Q: The target is an archaeal AsnC family protein: MVYAYVLITVSIGKIKEVIEAVKKIDGVIEADVITGPYDAIAKIKANDLGELTKTVIQQIHYIEGVIDTTTAIVISV

The starting minibinder is: SSSSRYLRIAILVMKNGLSKKEIADAVSKPPFAIVNGGKIIAIKMEFDDGDDEDTIWDKVIASLEKRKKKASPSQREAIQKAIDFLKKQ

A model of the two together, with the target as the first chain:
């Protein structure tokens, strides 16, 4: 089981559309608007690294308005 | 101008209880950051359009091994836990 945060940069005027689309993706636990160098953050749960990669590349990246993503794999200590 | 800048990876070795803003701040820094008095290590890596999904995680592990060699003892321990976790997946 893998948890990650995906930090998302979004086109001007697209944040609401992007958040709504991200929330509909299987494995997305939470998605929120944030301030700072990123426009949105999503918390993702996946069965393995392959599923996580597929969610980011094949789903999140293709949402209209998504400019860029950074996927932060969570490793608790 | 890579059309497949499709995966930028950070490894976030952290204790529980961080806010989403704290996580975003840690990830936004240059390829290596220590946050909250050394309790969070964010290591950021980028992958080019030539990388396929099957080899991306091997490259993440290799990058972590390389960074471990230059790390302090406490950072090295955290990086090793990340390597061990990724190898189990």
């Amino acid at each position: 089981m893998v948890y990650a945060y995906v930090l998302i940069t979004v086109s001007i005027g697209k944040i609401k559309e992007v958040i709504e689309a991200v929330k509909k993706i299987d494995g997305v636990i939470e998605a929120d608007v944030i301030t700072g160098p990123y426009d949105a953050i999503a918390k993702i749960k996946a069965n393995d690294l392959g599923e996580l990669t597929k969610t980011v590349i094949q789903q999140i990246h293709y949402i209209e308005g998504v400019i860029d993503t950074t996927t932060a794999i969570v490793i608790s200590v | 101008s890579s059309s497949s800048r499709y995966l930028r990876i950070a490894i976030l070795v952290m204790k529980n209880g961080l806010s989403k803003k704290e996580i975003a701040d840690a990830v936004s820094k240059p390829p290596f950051a220590i946050v909250n008095g050394g309790k969070i290590i964010a290591i950021k890596m980028e992958f080019d359009d030539g990388d396929d999904e099957d080899t991306i995680w091997d490259k993440v592990i290799a990058s972590l091994e390389k960074r471990k060699k230059k790390a302090s003892p406490s950072q090295r321990e955290a990086i090793q836990k990340a390597i061990d976790f990724l190898k189990k997946q």

A: All structures and binding effects here are computed predictions, not measurements.

Q: The first round substitutes S to P at position 2, a binder loop site with no lasting target contact. Is predicted binding less or more avid?

A: More avid, so this becomes the reference, the design that further substitutions build on. P2 makes no steady contact either, though binder V13 gains one with target I75. Any benefit is probably indirect.

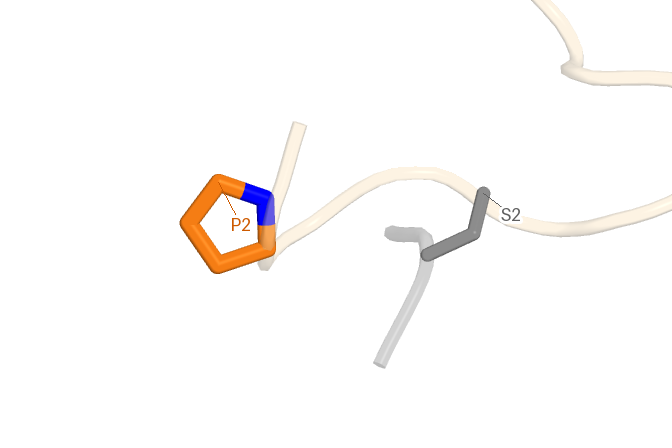
S to P at position 2, with old side chains gray, new orange and target residues blue, though none is near enough here. These views use one predicted model apiece and draw its polar contacts as dashes; the text counts only contacts that most of the models share.

Q: Binder D25, in the first helix, grazes target P37. Does D to E at position 25 weaken binding?

A: No, predicted binding looks unaffected, and the reference stays. E25 loses that faint contact, suggesting it matters little.

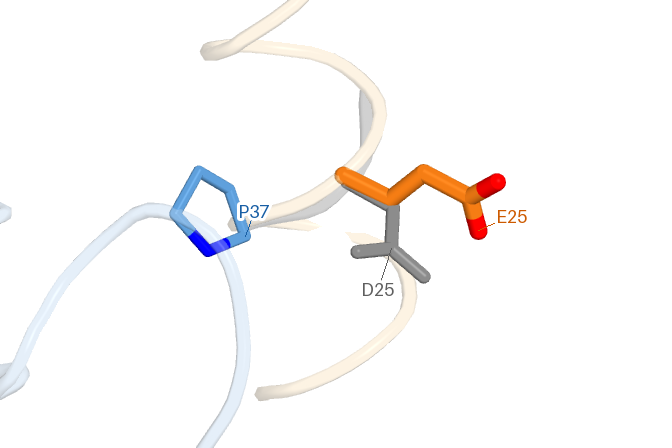
D to E at position 25, beside target P37.

Q: Say we make R to T at position 8, K to F at 81 and A to V at 82. Binder R8 salt-bridges target D68, rests against T70 and pairs backbones with T71. The other two skim target I75, and position 81 also V77. Gain, loss or no real change?

A: A predicted loss. Both third-helix replacements pack more closely, but T8 lacks the salt bridge and binder L12 leaves target A72. The missing charge may outweigh the added packing.

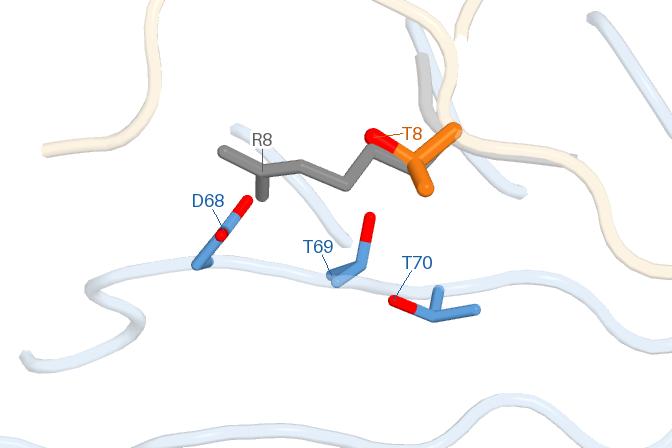
R to T at position 8, with target D68, T69 and T70.

Q: What is the impact of Y to Q at position 6 and K to M at 15? These loop residues respectively brush target H61 and lie against V77.

A: Computed binding strength decreases. Q6 still brushes H61, but M15 loses V77, as does a backbone hydrogen bond from binder M14. The end of the strand pairing may be loosening.

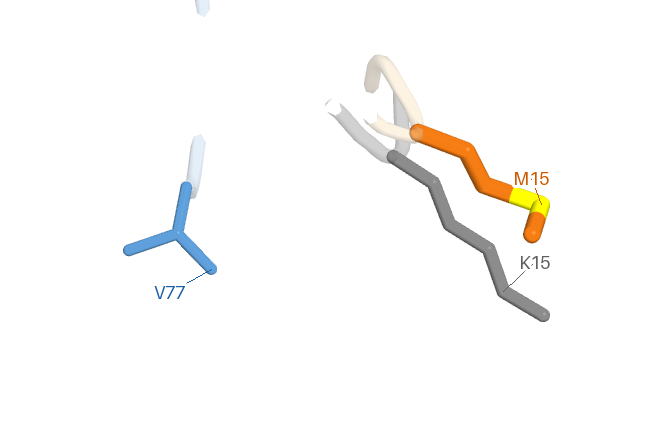
K to M at position 15, with target V77.

Q: Binder V27 contacts target L7 and T70, and binder F85 contacts target V2 and I75. With V to L at position 27 and F to L at 85, is binding less or more avid?

A: Less avid, as modelled. L27 trades target T70 for A72 and a backbone hydrogen bond to Y38. L85 loses target V2, although binder A82 gains I75. Either leucine could be the poorer fit.

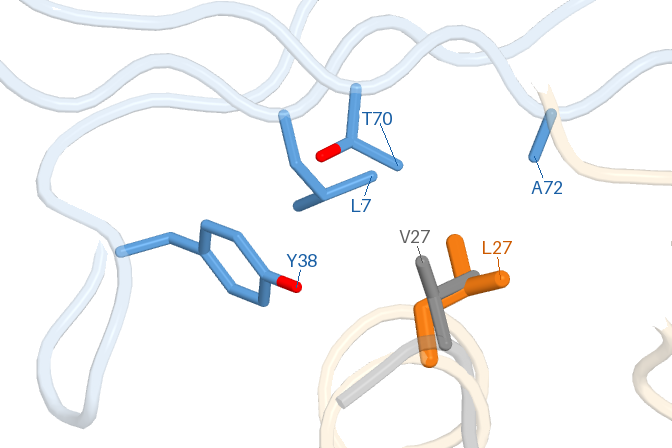
V to L at position 27, with target L7, Y38, T70 and A72.

Q: Binder A10, in the strand, sits against target A72 and pairs backbones with T71 and I73. Does A to L at position 10 weaken binding?

A: Yes, in the prediction. L10 adds target T70, but binder L12, V13 and V27 lose target A72, I75 and T70 respectively. The extra bulk seems to displace its neighbours.

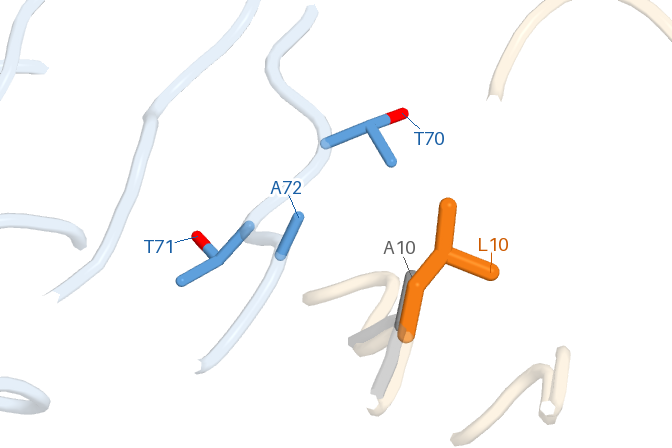
A to L at position 10, with target T70, T71 and A72.

Q: Suppose we make V to F at position 27, which meets target L7 and T70, and L to M at 86, which meets target L49. Gain, loss or neither?

A: A large predicted loss. M86 keeps L49, while F27 swaps T70 for A72. Binder W57 loses its hydrogen bond to target T53, and binder Q89 leaves target V2. The ring may be too bulky, though its effect is not isolated.

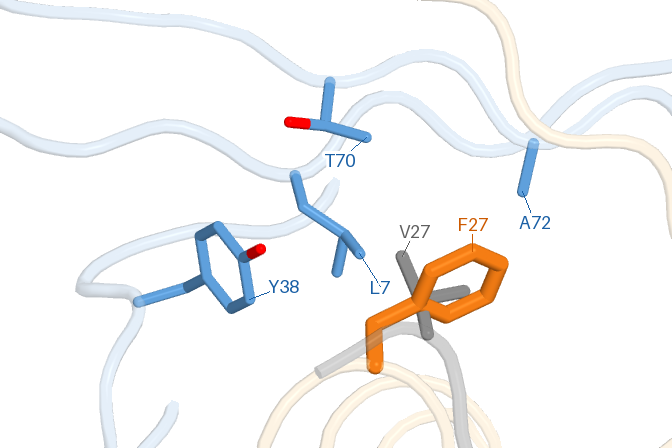
V to F at position 27, with target L7, Y38, T70 and A72.

Q: Identify the impact of K to M at position 20 and A to E at 24. Binder K20 salt-bridges target E30 and D32 and touches I41; binder A24 grazes target L7, I34, P37 and Y38.

A: Predicted strength falls sharply. M20 meets target Y5, E30, I41 and A42, and E24 presses against target L7 and I34, but the salt bridges vanish. Removing a positive charge and adding a negative one near an acidic patch is probably costly.

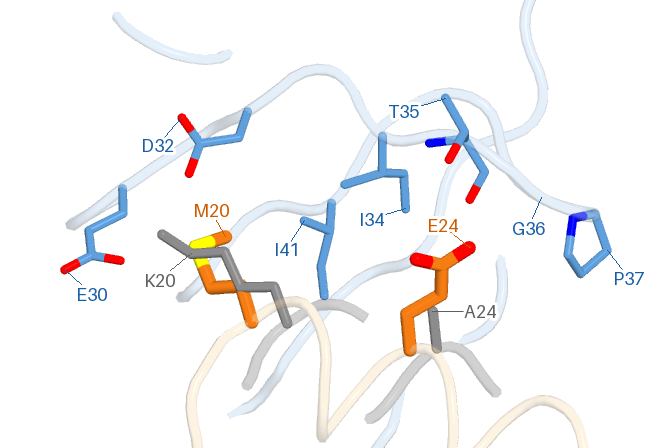
K to M at position 20 and A to E at 24, with target E30, D32, I34 and I41.

Q: Binder R8 engages target D68, T70 and T71, while binder I9 skims T71 and I73. Is binding less or more avid with R to L at position 8 and I to R at 9?

A: Far less avid, by prediction. R9 takes over the D68 bridge, but the backbone bonds from position 8 to target T71 and from binder M14 to target V77 disappear. Adjacent strand side chains face opposite ways, so moving the charge may distort the pairing.

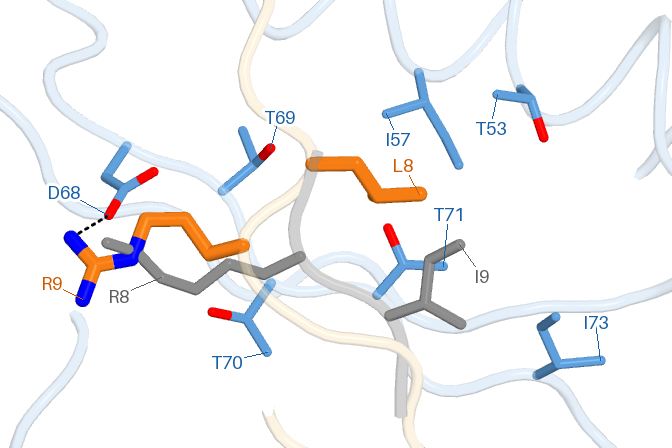
R to L at position 8 and I to R at 9, with target I57, D68 and T71.

Q: Take S to A at position 3, Q to E at 75 and L to F at 86. Of these, only L86 has a steady partner, target L49. Do they weaken binding?

A: No, they strengthen predicted binding, and all enter the reference. F86 spans target L49, I73 and I75; A3 touches target H61 and forms a backbone hydrogen bond with it; E75 has no partner. Fuller hydrophobic coverage plausibly helps, despite some contacts lost elsewhere, but no substitution can be singled out.

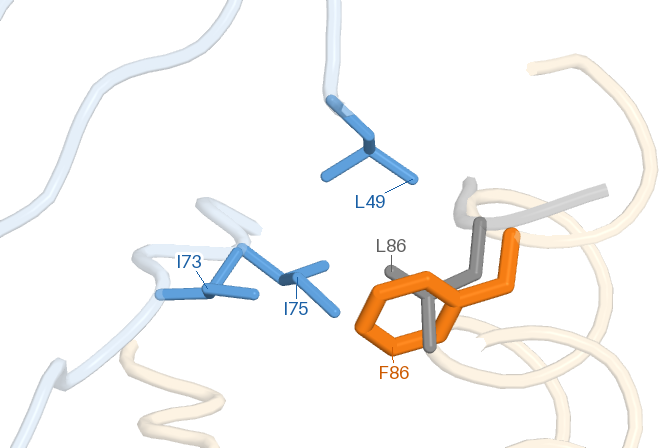
L to F at position 86, with target L49, I73 and I75.

Q: Say we combine Y to E at position 6, V to L at 27 and K to M at 81. On the target, the first brushes H61 and D68, the second contacts L7, Y38 and T70, and the third V77. Gain, loss or no change?

A: A large computed loss. M81 keeps V77, but L27 packs only against target L7, with a backbone hydrogen bond to Y38. E6 loses D68. Poor fit at 27 and charge repulsion at 6 could both contribute.

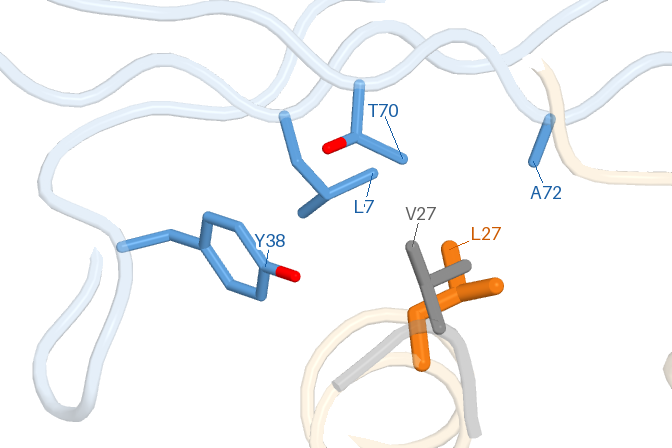
V to L at position 27, with target L7, Y38, T70 and A72.

Q: What is the effect of A to Q at position 10, I to L at 11 and E to Q at 53? Binder A10 lies along target T71 to I73, I11 meets target I75, and E53 grazes target G50.

A: Expected strength drops steeply. Q10 reaches target T70 but loses A72 and the backbone bond to I73. L11 shifts to I73, and Q53 skims target T53 and Q58. Crowding at position 10 is again plausible.

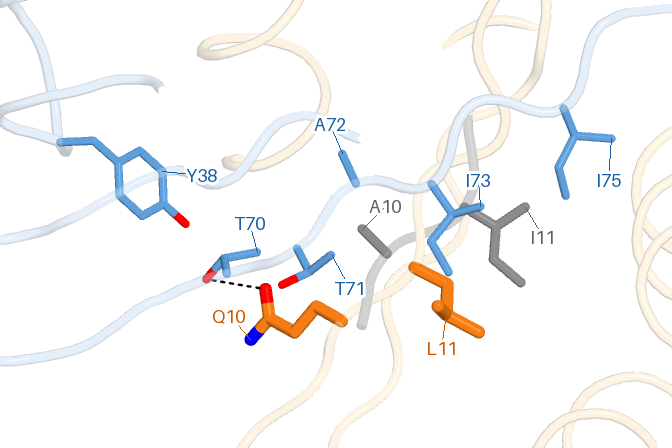
A to Q at position 10 and I to L at 11, with target T70 to I73 and I75.

Q: Binder I9 and I11 rest on target I73 and I75 respectively. With I to T at position 9 and I to L at 11, is binding less or more avid?

A: Much less avid in the model. T9 only brushes target T71, and L11 only I73. Isoleucine, both hydrophobic and strand-favoring, probably suits this stretch better.

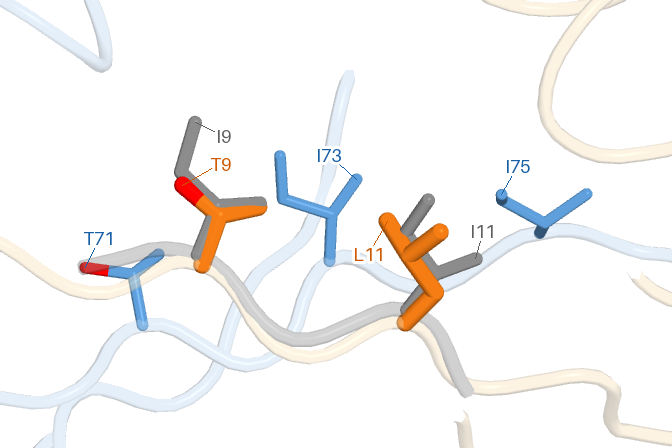
I to T at position 9 and I to L at 11, with target T71, I73 and I75.

Q: Binder S28 contacts target P37 and Y38, while binder D51, in a loop, has no steady partner. Do S to A at position 28 and D to I at 51 weaken binding?

A: No, predicted binding strengthens, and both join the reference. A28 keeps only P37, and I51 stays unengaged. Binder R8 now packs against target D68 and binder W57 regains its bond to target T53, while some other contacts lapse. Alanine may steady the helix, but the contacts offer no clear explanation.

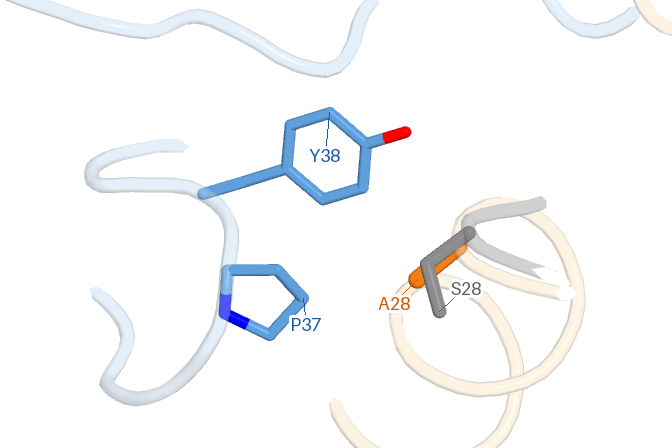
S to A at position 28, with target P37 and Y38.

Q: Suppose we make S to E at position 74, a third-helix site without lasting target contact. Gain, loss or no real change?

A: No real change is predicted, so the reference stands. E74 also has no partner, which probably explains it.

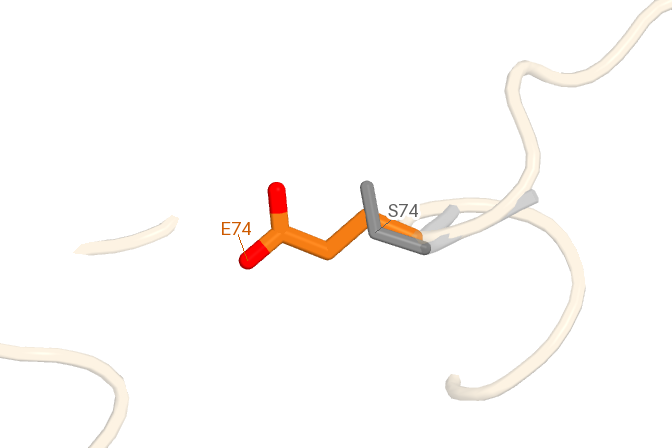
S to E at position 74, with no target residue near enough to draw.

Q: Identify the impact of A to Y at position 3, K to R at 20 and D to E at 25. Binder A3 now lacks steady contact, K20 bridges target E30 and D32 and touches I41, and D25 grazes target P37.

A: Predicted strength decreases greatly. Y3 reaches target I67, R20 keeps the bridges and I41, and E25 loses P37. Since E25 alone looks neutral earlier, suspicion falls on Y3 or R20, though the contacts do not explain so large a drop.

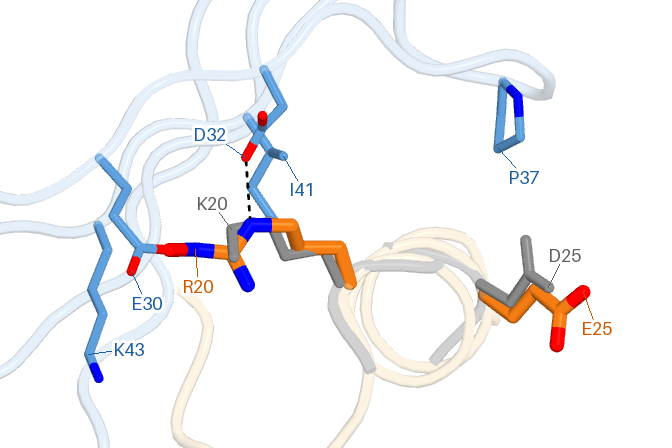
K to R at position 20 and D to E at 25, with target E30, D32, P37 and I41.

Q: Which design is best overall?

A: The one carrying P2, A3, A28, I51, E75 and F86, predicted to bind far better than the start: SPASRYLRIAILVMKNGLSKKEIADAVAKPPFAIVNGGKIIAIKMEFDDGIDEDTIWDKVIASLEKRKKKASPSEREAIQKAIDFFKKQ

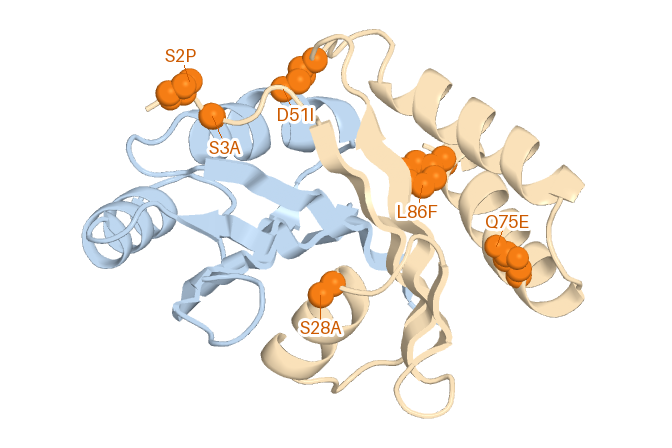
The final complex, target pale blue and binder pale orange, with substituted side chains as orange spheres.

Q: What does this target want from a binder?

A: The predictions favor a binder strand whose positions 8, 10, 12 and 14 pair backbones with target T71, I73, I75 and V77. Along it, they favor arginine at 8 for target D68, a small alanine at 10, and isoleucines at 9 and 11.

In the binder's helices, they favor lysine at 20 for target E30 and D32, a compact valine at 27 against target L7, Y38 and T70, and aromatic W57, F85 and F86 over the hydrophobic patch of target L49, I73 and I75.

They disfavor bulk at 10 or 27, removing or moving those positive charges, and loosening the strand pairing. Most of these preferences are inferred from combined substitutions; the cost of leucine at 10 is seen on its own.